Mutations in a minibinder against a bacterial glyoxalase family protein

Target sequence: MKLGWVIHYVPDVAATLAFYEAAFGCTRGMMTEGGEFGTLATGETTLAFCAETFLASDGFFDFMPMRPNKLPAASEIAFVTEDVAGAYAKAVAAGALSLIAPKEKPWGQVVAYVRDLNGFQVEICSPMG

Starting binder sequence: SYEERARILREMLKELIEMLEELQERVDPNDDEAQREADFLAFVVSFLHDRVERKIEKGALSEGVEERLANIIRDFMQAVRERMQ

Co-folded model of the target and the binder:
Amino acid sequence: MKLGWVIHYVPDVAATLAFYEAAFGCTRGMMTEGGEFGTLATGETTLAFCAETFLASDGFFDFMPMRPNKLPAASEIAFVTEDVAGAYAKAVAAGALSLIAPKEKPWGQVVAYVRDLNGFQVEICSPMG
Amino acid sequence: SYEERARILREMLKELIEMLEELQERVDPNDDEAQREADFLAFVVSFLHDRVERKIEKGALSEGVEERLANIIRDFMQAVRERMQ
Repeated sequence: MKLGWVIHYVPDVAATLAFYEAAFGCTRGMMTEGGEFGTLATGETTLAFCAETFLASDGFFDFMPMRPNKLPAASEIAFVTEDVAGAYAKAVAAGALSLIAPKEKPWGQVVAYVRDLNGFQVEICSPMG
Repeated sequence: SYEERARILREMLKELIEMLEELQERVDPNDDEAQREADFLAFVVSFLHDRVERKIEKGALSEGVEERLANIIRDFMQAVRERMQ
């Protein structure tokens, strides 16, 4: 078994992909023509997004929509980079909400936290080793 | 009617799945990008199929819902056609 996709439900897939490109420097994968699904090229595990209207239109299952004015879900996406301060500044300039500015941890890792345009929590951190 | 809407969507999904299977057979095994595109379409179509079947089972296929799902299925049919050319 391998982890193939992590899928977040969002109001606007195209806007979410564009935001991740601008804020975090992600490479865009694919998107369906109608914007139902979209992916980022994030290596062996694909970070993907599904439109809430696609899900809600069939009442398939209930979910708690993520919104920037609500508490974040008990989860986060963590991006690893050698330049946390630069990546954090780029993310905030693109409209990410700052939670915790870059701070060096006692073990030497630099870590920052933001929320994406939809309110998902995103960690930006340096490599552990 | 409800039964007619369900029949229409099931027939459209069956056609889409057959088109996708044909695409998977035609994709050059040495073309990594074409393989990734076919895999992505297969994932999304499988997800869509399960959603439509559950919607039908729960009796939740109103005319508005049927129309939106039919449009989505047609969009995927077009995406598959484009990749077979």

All structures and effects described here were computed from a structural model and remain unverified predictions.

Within the binder, the combination of Phe40 to Tyr, Arg54 to Leu and Arg68 to Ser decreased predicted affinity, and the starting design remained the running best. In helix 2, Phe40 had rested against target Met30, Thr32, Phe37 and Thr39, and Arg54 against target Phe60; Arg68 in helix 3 had only grazed target Ser57. The mutant could not be placed reliably, so no single mutation could be blamed.

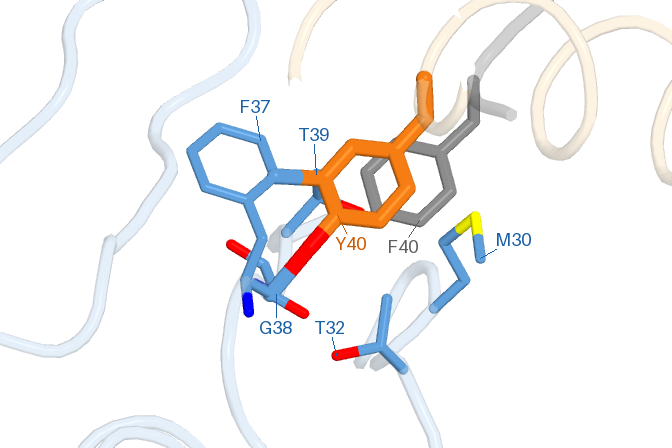
Binder Phe40 to Tyr near target Met30, Thr32, Phe37 and Thr39, with the old side chain gray, the new one orange and target residues blue. Only one of the repeated predictions is pictured each time, with dashes for its possible hydrogen bonds; the text follows the consensus of the predictions, so the two can differ.

For the Ala60 to Met mutant, predicted binding persisted essentially unchanged, and the mutation was not kept. This binder loop position had made no steady contact, and the longer methionine merely brushed target Ser57 and Asp58.

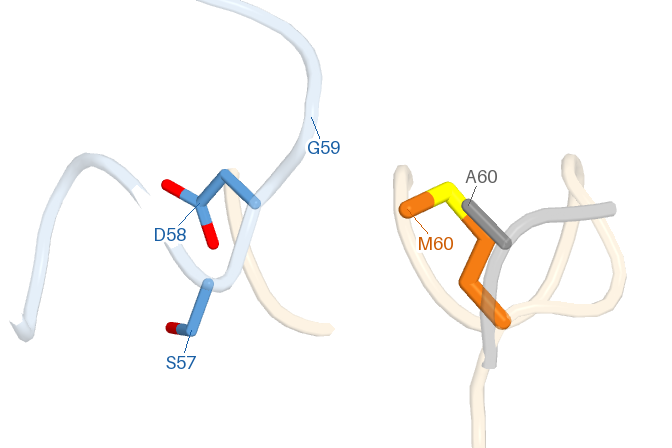
Binder Ala60 to Met near target Ser57, Asp58 and Gly59.

The mutant carrying Phe43 to Asn and Glu66 to Gln was predicted to bind less tightly than the running best and was dropped. Binder Phe43 had lain against target Trp5 and Ile7, whereas Glu66 had no stable contact. A small amide may have covered those nonpolar residues poorly, but no dependable pose emerged to show this.

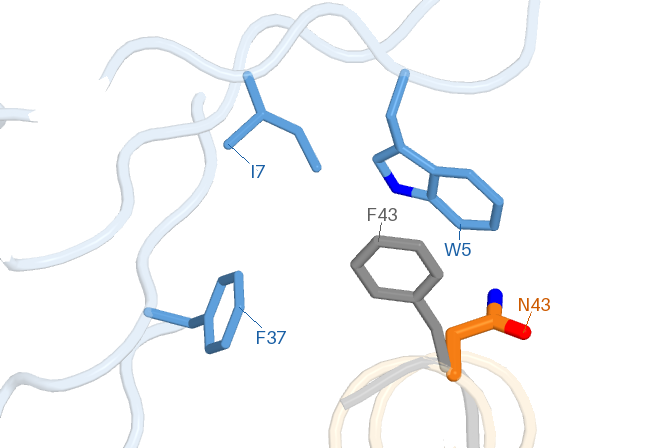
Binder Phe43 to Asn, laid onto the earlier pose, near target Trp5, Ile7 and Phe37.

With Phe43 to Val and Ile72 to Asn, computed affinity held, and neither was retained. Valine kept the contact with target Trp5 but lost Ile7. In helix 3, Ile72 had touched target Glu36 and Phe54; asparagine stayed against Phe54 and hydrogen-bonded to Glu36. Gains and losses may have offset each other.

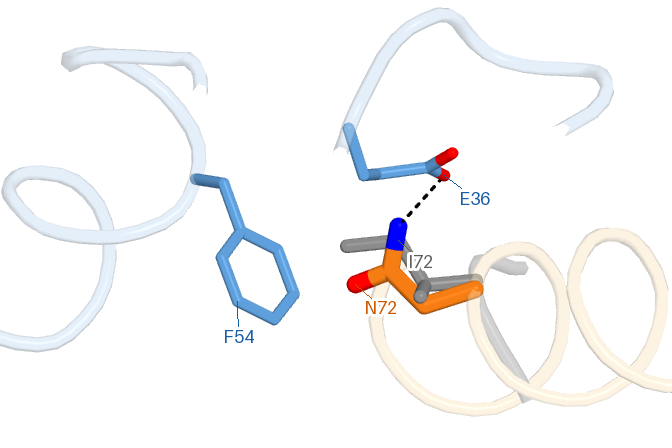
Binder Ile72 to Asn near target Glu36 and Phe54.

Once Lys55 to Val was introduced, the modelled interaction remained about the same, and the running best stood. The binder's lysine had hydrogen-bonded to the backbone of target Ser57 and Asp58, while valine scarcely reached Asp58. Those bonds apparently contributed little in this design.

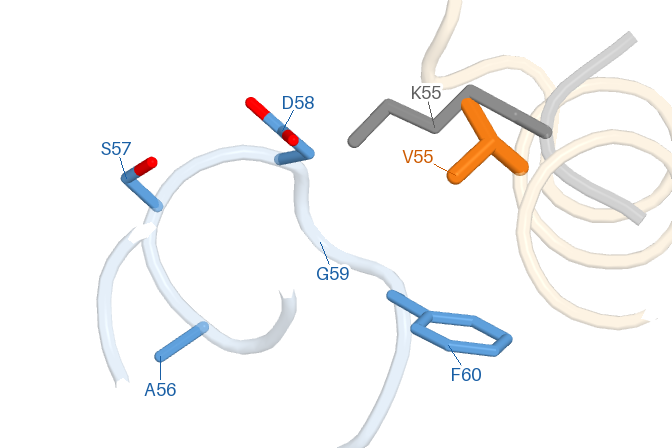
Binder Lys55 to Val near target Ser57, Asp58 and Phe60.

Together, Glu37 to Asp, Val44 to Met and Asp75 to Ser increased predicted affinity, and this mutant became the running best. Binder residue 37 stayed against target Met30, and Met44 extended the valine's contact with target Phe37 to Phe54. Asp75 had sat near the like charges of target Glu33 and Glu36, whereas serine hydrogen-bonded to Glu36 and the backbone of Glu33 and Gly34. Relieved repulsion and fuller packing were both plausible causes. Binder Arg36 also gained a hydrogen bond to the backbone of target Gly43.

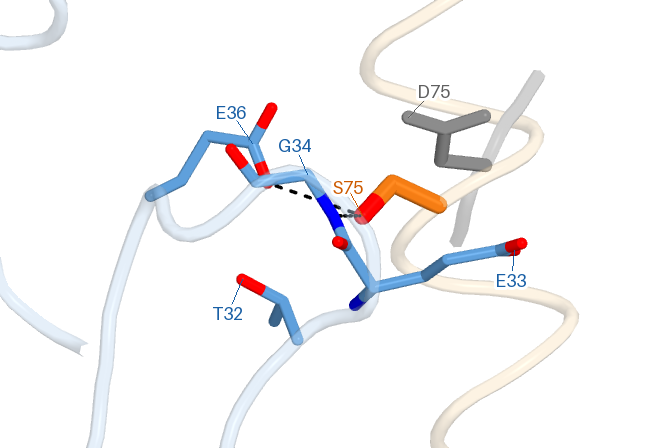
Binder Asp75 to Ser near target Glu33, Gly34 and Glu36.

For the Phe40 to Ile mutant, binding probably improved, and the mutation was carried forward. Isoleucine kept the ring's contacts with target Trp5, Phe37 and Thr39 but not Ala48. Elsewhere, binder Phe76 gained contact with target Phe54, and Arg51 lost its salt bridge to target Asp58. The smaller, branched side chain may have seated the helix better on the target's strands.

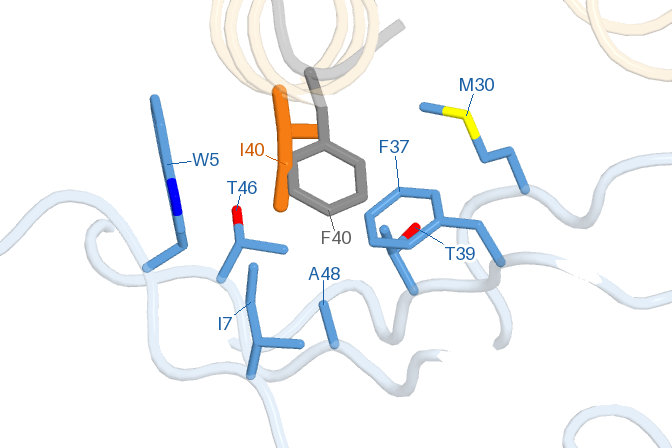
Binder Phe40 to Ile near target Trp5, Phe37, Thr39 and Ala48.

The Ala79 to Gln mutant was predicted to bind far less tightly than the running best and was discarded. Alanine in helix 3 had touched target Thr32; glutamine also reached Glu33 and hydrogen-bonded to its backbone. However, binder Ser75 lost its own bond to that backbone, and binder Arg36 lost target Gly43 and Glu44. A larger residue here seemed to disturb existing contacts.

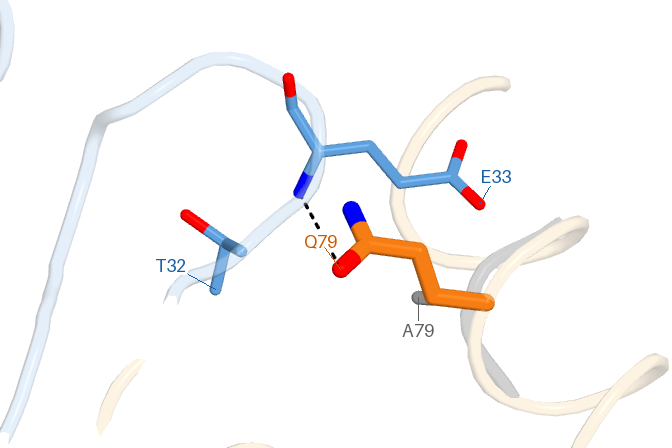
Binder Ala79 to Gln near target Thr32 and Glu33, with the old binder laid onto the new pose.

As a result of Asp39 to Val, Arg51 to Pro and Ala79 to Thr, computed affinity decreased, and none was kept. Valine packed against target Trp5, which aspartate had hardly reached. Proline contacted target Phe60 but gave up the arginine's hydrogen bonds to target Ser57 and the Phe54 backbone, and may have strained helix 2. Threonine, like glutamine before it, bonded to the target Glu33 backbone, and binder Arg36 again lost its contacts.

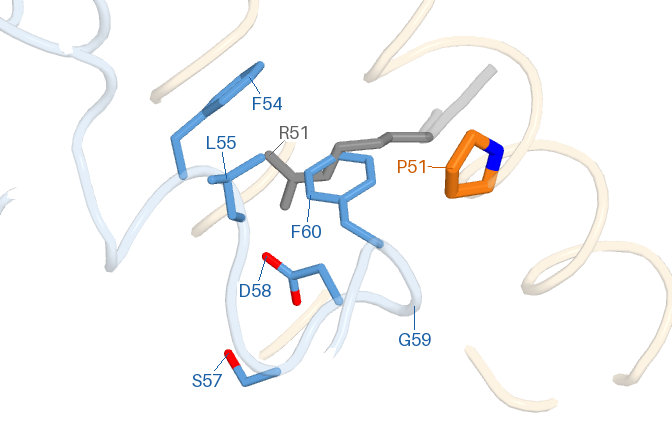
Binder Arg51 to Pro near target Phe54, Ser57 and Phe60.

Once Lys55 to His and Phe76 to Val were introduced, the predicted interaction weakened, and the pair was set aside. Histidine preserved the lysine's contacts with target Ser57 and Asp58. Binder Phe76 had spanned target Thr32, Glu36 and Phe54, whereas valine only skimmed Thr32, making lost packing the likelier cause.

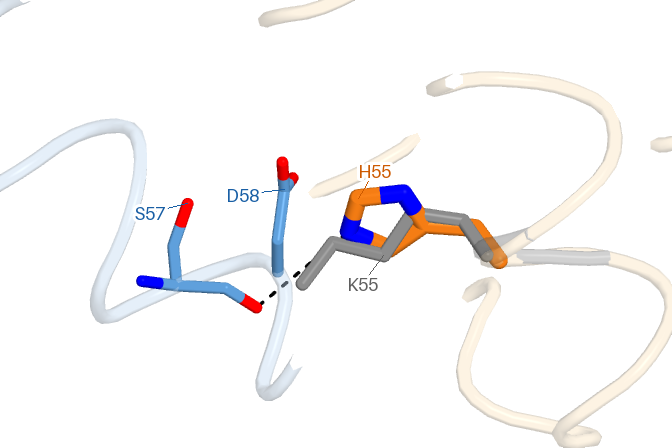
Binder Lys55 to His near target Ser57 and Asp58, with the old binder laid onto the new pose.

Within the binder, Ser75 to Phe lowered the expected affinity and was not adopted. The ring lay against target Met31 and Thr32 but could not replace the serine's hydrogen bonds to Glu33, Gly34 and Glu36. The binder shifted, separating its Ile40 from target Phe37 and its Met44 from target Phe54. The site appeared to suit a small, neutral hydrogen-bond donor.

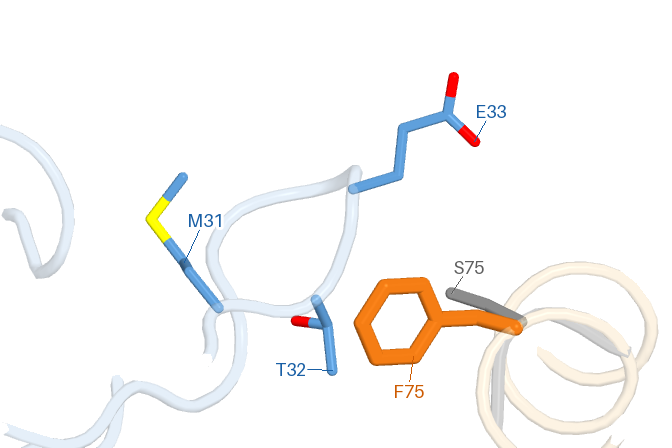
Binder Ser75 to Phe near target Met31, Thr32 and Glu33, with the old binder laid onto the new pose.

For the mutant combining Leu41 to Glu, Phe47 to Val and Arg51 to Ser, predicted binding deteriorated sharply, and the running best stayed. Binder Leu41 had covered target Met30, Phe47 had met target Phe54, Leu55 and Phe60, and Arg51 had also lain along Phe54. No trustworthy pose was obtained, but adding a charge and shortening side chains plausibly stripped away hydrophobic contact.

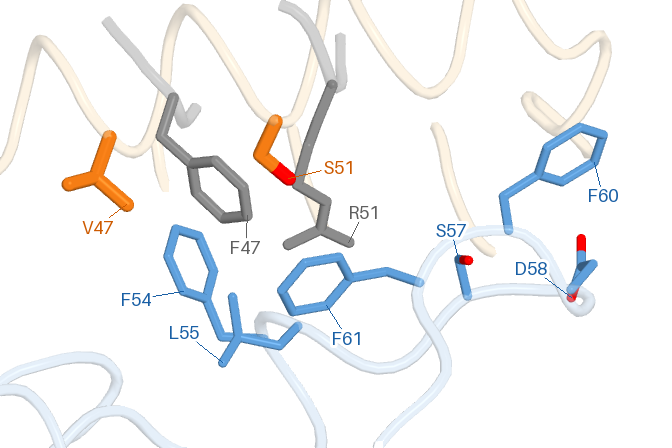
Binder Phe47 to Val and Arg51 to Ser near target Phe54, Leu55 and Phe60.

The mutant with Phe47 to Leu and Arg51 to Met was predicted to bind more tightly and became the running best. Leucine left target Phe54 and Leu55 for Phe61 while retaining Phe60. Methionine surrendered the arginine's hydrogen bonds but lay against target Phe54 and Phe60. Sizeable, flexible nonpolar side chains seemed to suit this aromatic patch, although neither mutation was tested alone.

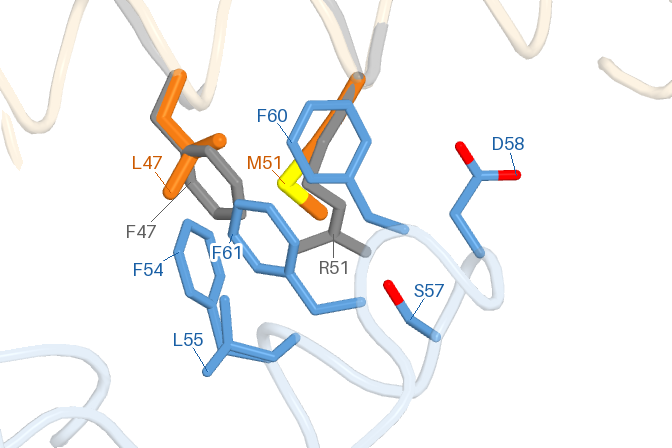
Binder Arg51 to Met and Phe47 to Leu near target Phe54, Phe60 and Phe61.

Following Leu41 to Phe and Lys55 to His, modelled affinity fell, and both were dropped. Phenylalanine added target Thr32 to the leucine's contact with Met30. Histidine still touched target Asp58 but lost the salt bridge that lysine now made there, along with the bond to the Ser57 backbone. Binder Met51 also left target Phe60. Either mutation could have been responsible.

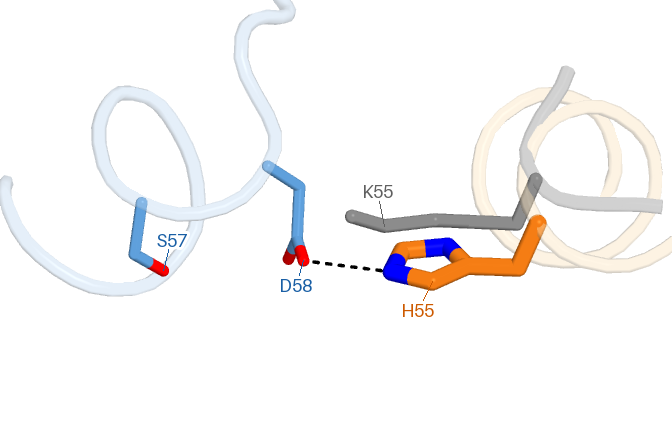
Binder Lys55 to His near target Ser57 and Asp58.

Once Leu41 to Trp was introduced, the predicted interaction weakened greatly, and leucine was retained. Tryptophan reached only target Met30, as leucine had, while binder Arg36, Ile40 and Leu47 lost target Glu44, Thr46 and Phe61, respectively. Its bulk may have unseated helix 2.

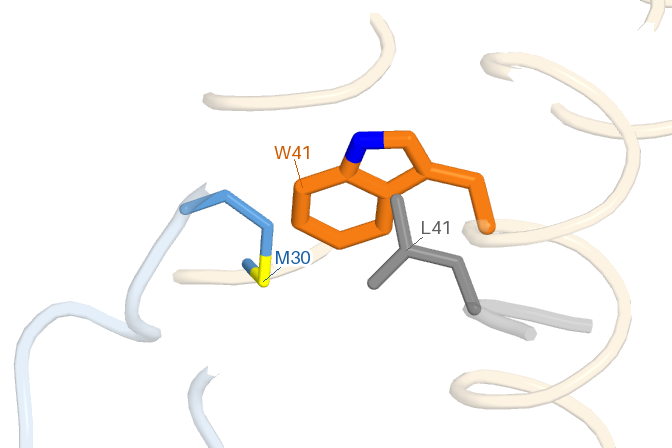
Binder Leu41 to Trp near target Met30.

Within the binder, Phe43 to His with Ile72 to His raised predicted affinity, and both were kept. His43 stayed against target Trp5 but released Ile7. His72 preserved the isoleucine's packing against target Glu36 and Phe54 and added a hydrogen bond to Glu36, while binder Phe76 gained target Phe37. A ring able both to pack and to donate a hydrogen bond may have suited position 72, though the two effects were not separated.

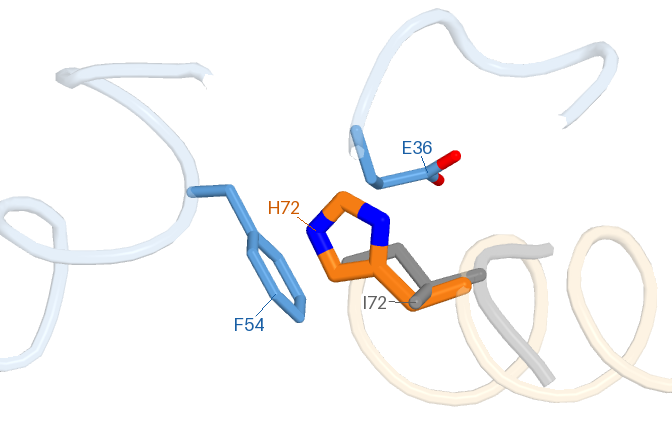
Binder Ile72 to His near target Glu36 and Phe54.

This mutant was the best overall, with a confidently modelled interface and far better predicted binding than the starting design. It carried Glu37 to Asp, Phe40 to Ile, Phe43 to His, Val44 to Met, Phe47 to Leu, Arg51 to Met, Ile72 to His and Asp75 to Ser.

Final binder sequence: SYEERARILREMLKELIEMLEELQERVDPNDDEAQRDADILAHMVSLLHDMVERKIEKGALSEGVEERLANHIRSFMQAVRERMQ

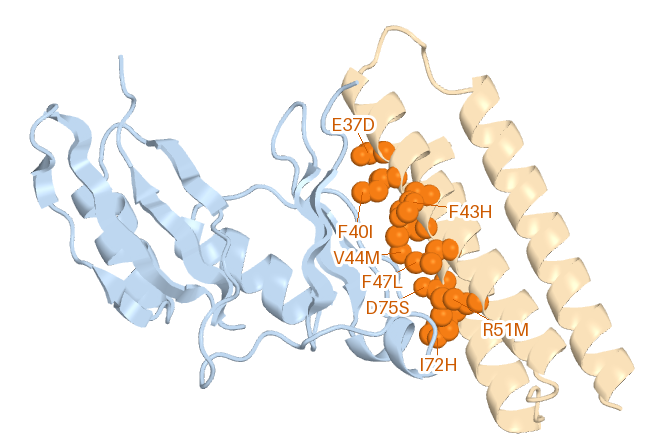
The final complex, with the target pale blue, the binder pale orange and side chains that differ from the start as orange spheres.

Overall, the predictions favored medium-sized nonpolar side chains along binder helix 2: Ile40 against target Trp5, Phe37 and Thr39, Leu41 against Met30, Met44 against Phe37, and Leu47 and Met51 across Phe54, Phe60 and Phe61. Binder His43 was accommodated beside target Trp5. In helix 3, they favored the large ring of Phe76 and neutral donors, His72 and Ser75, facing the target's acidic Glu33 to Glu36 loop. Of the retained mutations, only Phe40 to Ile was tested alone. The predictions argued against bulky rings at binder positions 41 and 75 and against enlarging Ala79. Less certainly, because these came in combinations, they disfavored a negative charge at 41 or 75, valine at 47 or 76, and proline or serine at 51.